The target is a NUDIX hydrolase from Deinococcus.

Its sequence: MKPMRNIVLGIVEHHGKILVYQSTSPDTGVSFCRPLGGGIEHGEYADQALKREFLEELGTEIEVLENLGVIEEVFLWNGELAHQVFFLYRIRLLDPQFYSDNHFPVLDDSITALWKPLKDFHRGERLVPTGLLERISACGEAEPVLSPDQS

The starting minibinder: SNVPRNLRIGKMIVAQSEKALRKAKRNGASEKEIRELEEKVKIASAEYKKIGKKLDKAKTEKEKEAIIDEMFEFFSKNFPELFARIYAHVQGLQ

Here is the predicted structure of the unmutated complex.
Amino acid sequence: MKPMRNIVLGIVEHHGKILVYQSTSPDTGVSFCRPLGGGIEHGEYADQALKREFLEELGTEIEVLENLGVIEEVFLWNGELAHQVFFLYRIRLLDPQFYSDNHFPVLDDSITALWKPLKDFHRGERLVPTGLLERISACGEAEPVLSPDQS
Amino acid sequence: SNVPRNLRIGKMIVAQSEKALRKAKRNGASEKEIRELEEKVKIASAEYKKIGKKLDKAKTEKEKEAIIDEMFEFFSKNFPELFARIYAHVQGLQ
């Protein structure tokens, strides 16, 4: 039985795109995108782990802009149940070079980071964990008193 | 200037050396192995800090390039596998 994993993700937005990597479920064959991040180690707060992961894999410092909360998922991976808790932060990268390239390798050679238009996910491309797109899109707006709810 | 890009190589060597130490501790490596990794982290961190201080005082691009070459010589000699991997990664080589 695999233990639960606590994972932190950094959501980097720039000009209507977010920084993700692409992968495919070995169990369903379905392709998906996920923001960069990694496992939280014993004794680390989530934001400390996020800062560490970006230094290790990209060599950049980050600034944490907003805590987007937590999403929990249970899913099959290679025929086994995975149980993951995702700690979500909106961040910016302090090395401006990463904003110039459309894609770039992460030090883990199995992963290529790319700037993906958010509209692709609104059109049905899969962004994980489920619910992340809504967290990214949330805004604090006053509800119109007289506006009808119909299109 | 390639100086910020090349300095990133040193930063990543330090971070990856620290990762190797944490992984060894988590996996129950021998005390000897842990001490060797602690020494590696110590010398990588000290070199990166020294290089940063030299770069802060450098006045010309030629001086900065020489300082980066010093850093590359140190890391290629003392961290040959990690340097080769990170150098290729940062320079876009696979």

All the structures and binding outcomes here come from computation, not from measurement.

We begin with R5N and R8E, in the binder's first helix. Arg5 only grazes the target's Gln97, while Arg8 forms a salt bridge with target Asp95, hydrogen-bonds to Gln97 and rests on Gly59 and Phe98. The calculation strongly disfavors this variant and cannot place it reliably on the target. Putting an acid beside Asp95 is a likely cause, though the two edits are not separated.

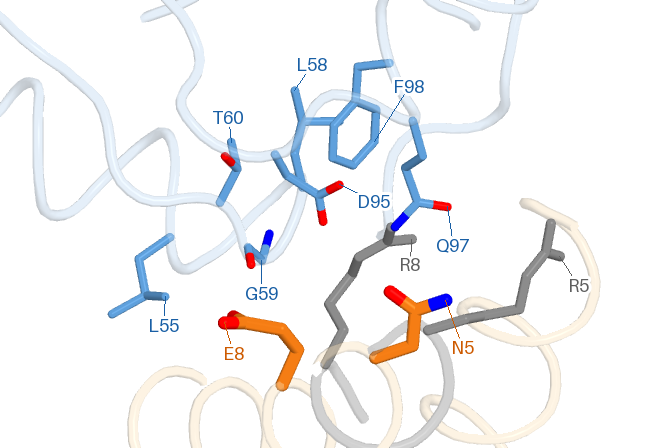
Binder edits R8E and R5N near target Asp95, Gln97 and Phe98, with old side chains in gray, new ones in orange and target residues in blue. In every panel, a dashed line is a polar contact in that particular model; only those that persist from model to model count as bonds in the text.

Next come M12R and R85F. The binder's Met12 lies against target Glu57, Leu58, Gly59 and Leu107, and its Arg85, in the fourth helix, also touches Leu107. This pair is heavily disfavored, and no dependable complex emerges. Plausibly, a charged arginine fits poorly between the target's leucines.

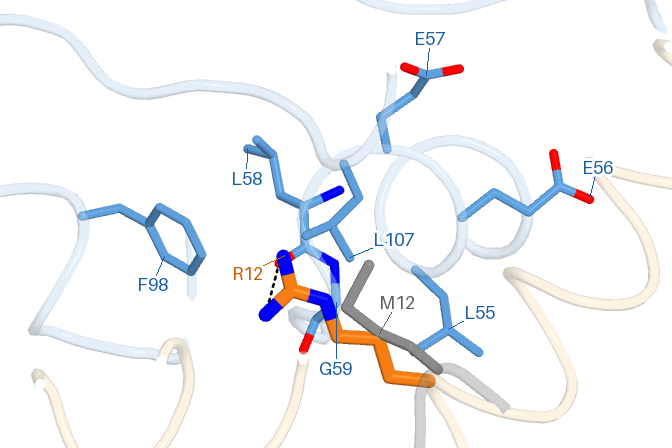
Binder edit M12R, with target Glu57, Leu58, Gly59 and Leu107.

Now take R8S with I86L, replacing the arginine that pairs with target Asp95 and an isoleucine resting on target Leu107. The variant is disfavored. The binder's Leu86 keeps that contact and its Arg5 gains a hydrogen bond to target Gln97, but Ser8 hardly reaches target Gly59. Losing the long arginine's interactions probably explains the drop.

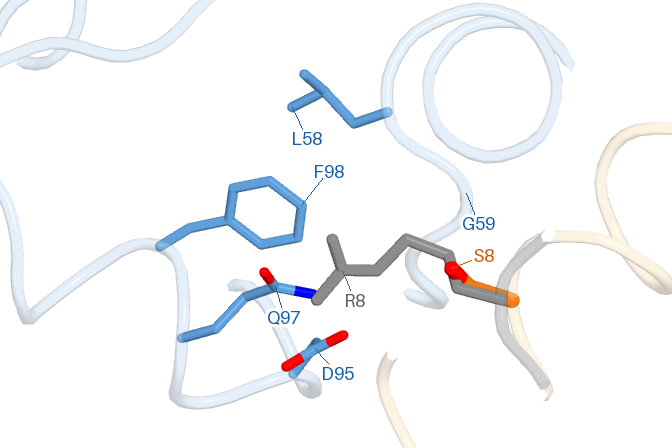
Binder edit R8S, with target Gly59, Asp95 and Phe98.

R5Q and M12N put amides in place of the arginine near target Gln97 and the methionine on target Leu58 and Leu107. The calculation disfavors them by a wide margin, leaving the binder's placement uncertain. Short, polar asparagine is probably a poor substitute for methionine's greasy chain.

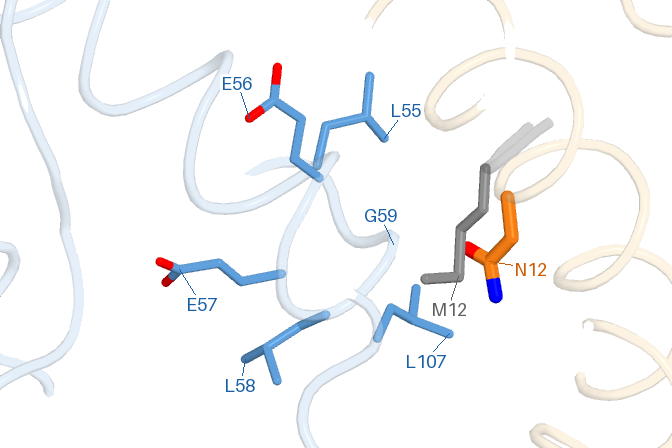
Binder edit M12N, with target Leu58, Gly59 and Leu107.

What about R8K with M12Q, at the positions touching target Asp95 and Leu107 respectively? This variant is strongly disfavored, with no trustworthy bound structure. Keeping the charge at position 8 and roughly the length at 12 is not enough, though either edit could be responsible.

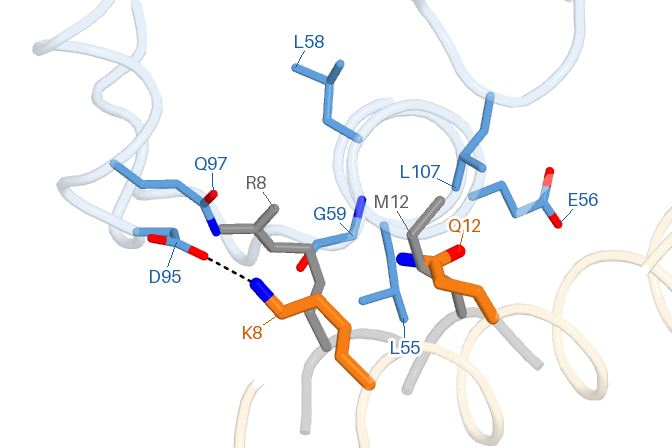
Binder edits M12Q and R8K, with target Leu58, Asp95 and Leu107.

R22L comes alone. The binder's Arg22 makes salt bridges with target Glu41 and Glu56 while lying against the like-charged Arg52. Leucine is sharply disfavored, and the model settles on no reliable arrangement. The salt bridges apparently outweigh any repulsion from Arg52.

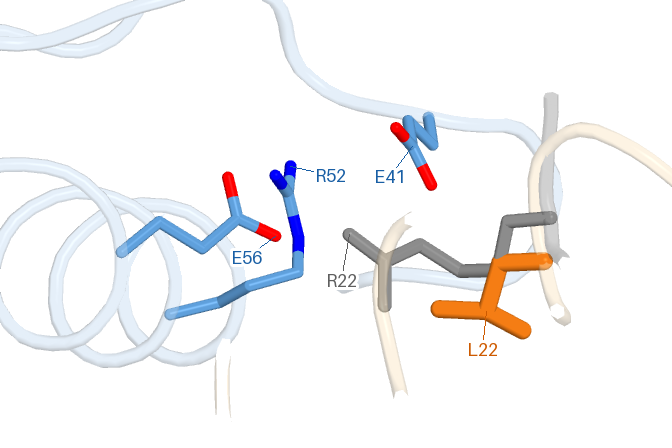
Binder edit R22L, with target Glu41, Arg52 and Glu56.

Still working from the starting design, we reach K11L, at a lysine that leans on target Leu55. The calculation favors it, and it becomes the running best. Leucine touches the same residue, so the gain likely comes from giving a hydrophobic side chain an uncharged, hydrophobic partner.

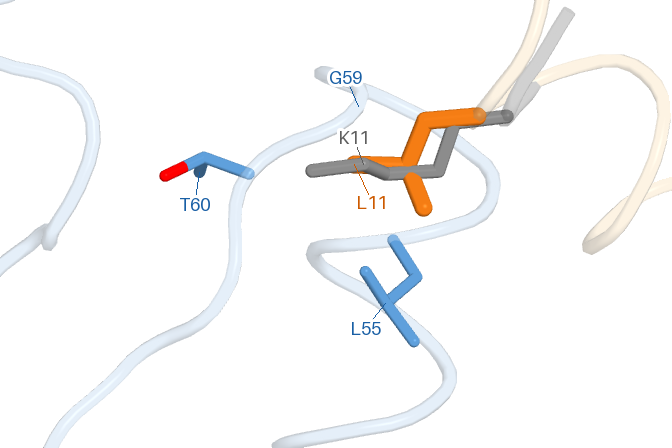
Binder edit K11L, with target Leu55, Gly59 and Thr60.

On top of that go Q16H and K23E. The binder's Gln16 hydrogen-bonds to the backbone of target Glu56 and touches Leu107, while its Lys23 has no lasting contact. The pair is favored, and both edits carry forward. His16 keeps glutamine's interactions and also packs against target Glu56, while Glu23 stays unengaged. The ring's extra packing may be what helps, but neither edit is tested alone.

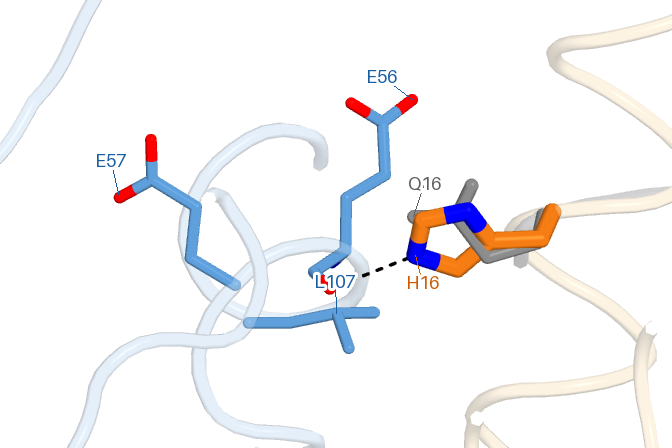
Binder edit Q16H, with target Glu56, Glu57 and Leu107.

K19E reverses the charge of a lysine that, in the running best, rests on target Glu56. This is strongly disfavored. The glutamate still touches Glu56, but its negative charge sits close to both that residue and target Glu41, which suggests repulsion.

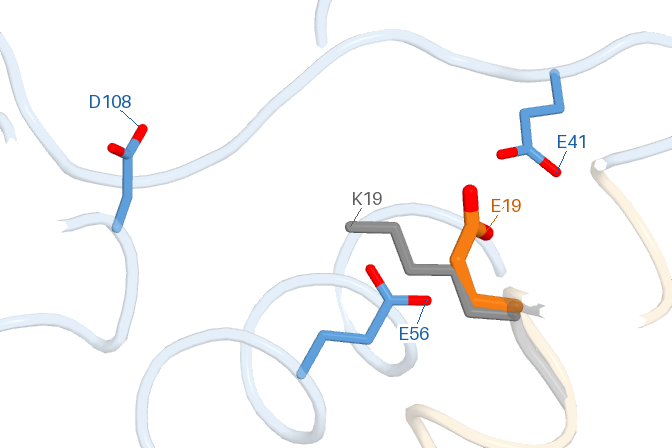
Binder edit K19E, with target Glu41, Glu56 and Asp108.

A15L enlarges an alanine that sits against target Leu55 and Glu56. The calculation disfavors it. Leucine keeps those neighbors, but despite some gains elsewhere, binder Met12 loses target Leu58 and Leu107, and binder Arg8 loses target Phe98. The added bulk seems to shift the helix out of its seat.

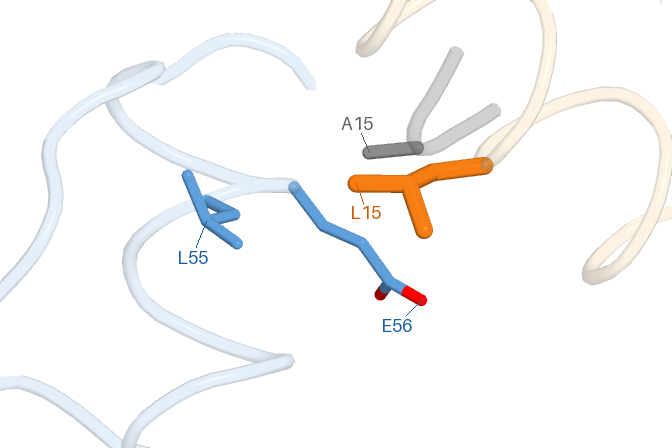
Binder edit A15L, with target Leu55 and Glu56.

Now consider P4A with H89M. The binder's Pro4 makes no regular contact, while its His89, in the fourth helix, lies along target Pro105, Val106 and Leu107. The variant is disfavored. Ala4 remains free, and Met89 trades target Leu107 for Leu58, while binder Arg85 gains a hydrogen bond to Leu107's backbone. A ring may suit this surface better than a flexible chain, although losing the proline could also matter.

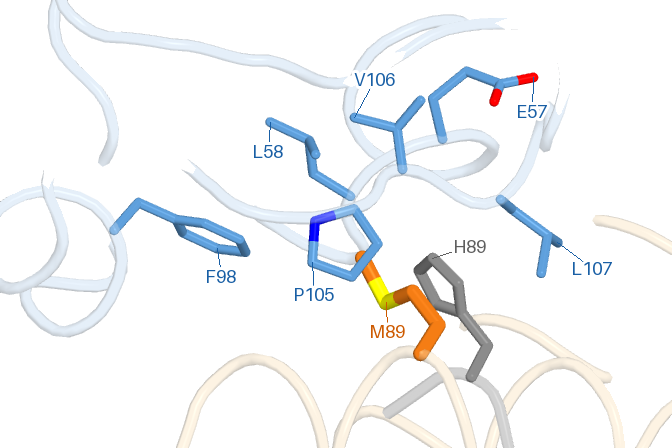
Binder edit H89M, with target Leu58, Pro105, Val106 and Leu107.

H89Y alone replaces that same histidine on target residues 105 to 107. The calculation has no real preference, so the running best stands. Tyrosine keeps histidine's neighbors, reaches target Leu58 and hydrogen-bonds to the backbones of Glu57 and Pro105. Elsewhere, gains include a salt bridge from binder Arg85 to target Asp108, while binder Ala15 loses target Glu56. The contacts do not explain why this richer interface brings no advantage.

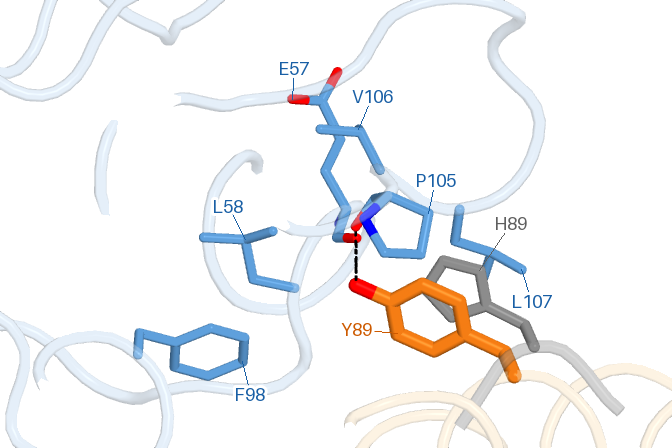
Binder edit H89Y, with target Glu57, Leu58 and Pro105.

R22H with H89M changes both the arginine bridging target Glu41 and Glu56 and the histidine beside target Pro105. Together they are heavily disfavored. His22 only brushes target Glu41, and Met89 touches target Pro105 and Leu107. Since the earlier variant with H89M fell less far, the lost salt bridges probably add to the damage.

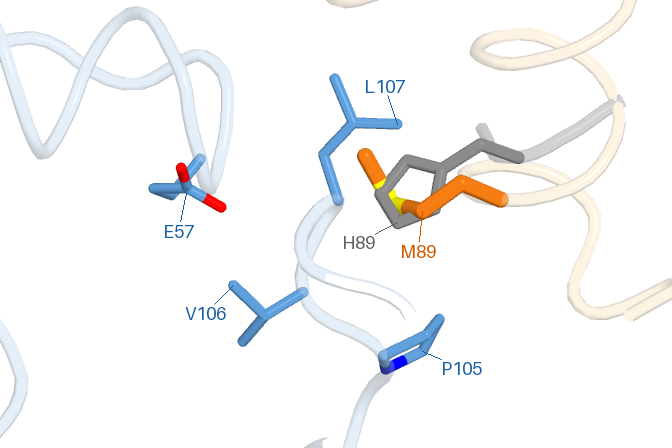
Binder edit H89M, with target Pro105, Val106 and Leu107.

Then L11M joins H89Y, changing the leucine on target Leu55 and the histidine on target residues 105 to 107. The variant is neither favored nor disfavored, and neither edit is kept. Met11 still meets Leu55, and Tyr89 repeats its backbone hydrogen bonds. As tyrosine alone was neutral, methionine looks like an acceptable hydrophobic alternative at position 11.

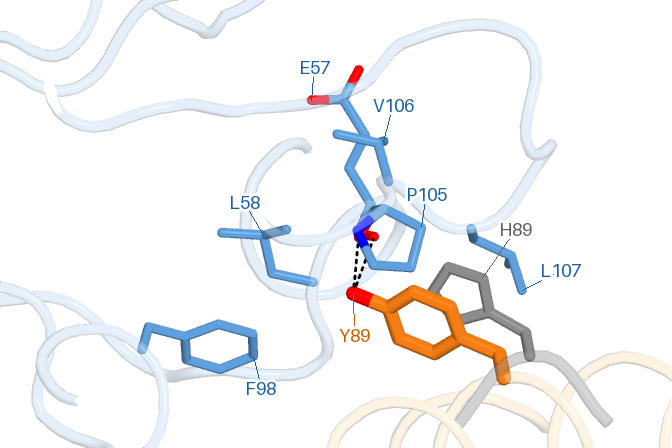
Binder edit H89Y, with target Glu57, Phe98 and Pro105.

E73R and H89W change a third-helix glutamate with no persistent target contact and, again, the histidine along target Pro105, Val106 and Leu107. This pair is favored by the calculation and enters the running best. Trp89 keeps those neighbors, adds target Leu58 and Phe98, and hydrogen-bonds to Pro105's backbone. Binder Leu93 also settles onto target Gln97 and Phe98. The broad indole plausibly covers this hydrophobic patch better, though Arg73, which makes no steady contact either, could contribute through its charge.

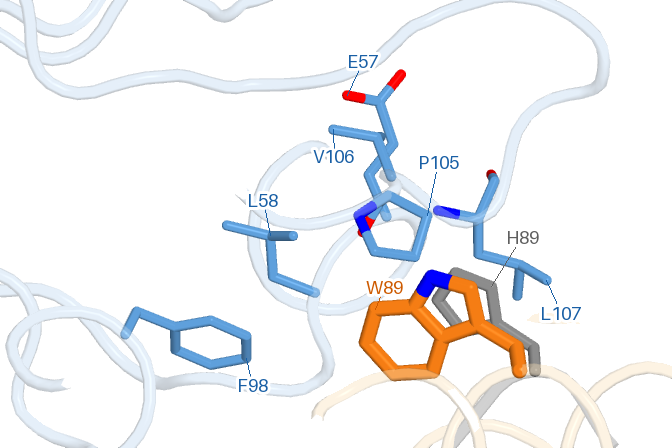
Binder edit H89W, with target Leu58, Phe98, Pro105 and Leu107.

K19Y puts an aromatic ring in place of the lysine resting on target Glu56. The calculation strongly disfavors it. Tyrosine makes only glancing contact with target Glu41 and Glu56. Like glutamate before it, it removes a positive charge from an acidic neighborhood, which may be their shared problem.

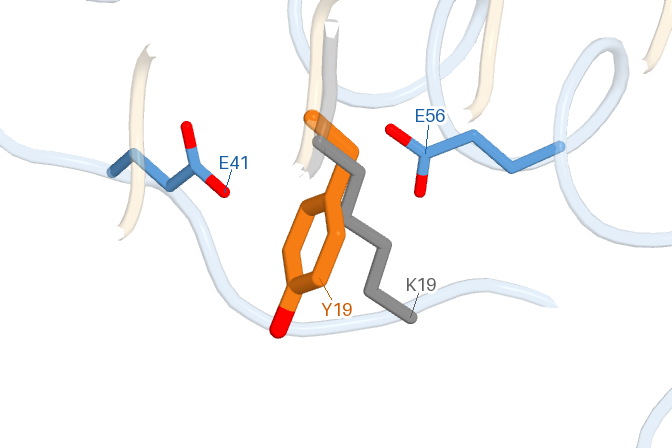
Binder edit K19Y, with target Glu41 and Glu56.

The best design overall carries K11L, Q16H, K23E, E73R and H89W. It is strongly favored over the start, and its interface is predicted with confidence.

Its sequence: SNVPRNLRIGLMIVAHSEKALREAKRNGASEKEIRELEEKVKIASAEYKKIGKKLDKAKTEKEKEAIIDEMFRFFSKNFPELFARIYAWVQGLQ

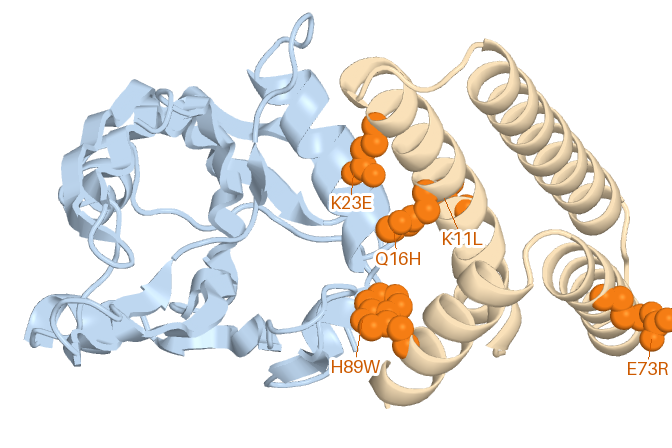
The final complex, with the target in pale blue, the binder in pale orange and the side chains that differ from the start as orange spheres.

So what does this target want? Along the binder's first helix, the predictions favor positive side chains facing acids: Arg8 at target Asp95, and Lys19 and Arg22 around target Glu41 and Glu56. Binder Arg26 also pairs with Glu41, but is never varied. Between these charged sites, they favor hydrophobic leucine or methionine at position 11, methionine at 12 and a small alanine at 15. Histidine at 16 and, on the fourth helix, tryptophan at 89 each combine packing with a hydrogen bond to the target's backbone. The evidence for these two, as for positions 8 and 12, comes from paired edits.

The predictions argue against removing those positive charges, making position 12 polar, crowding position 15 or giving up the ring at 89. And as tyrosine at 89 shows, extra contacts alone need not improve predicted binding.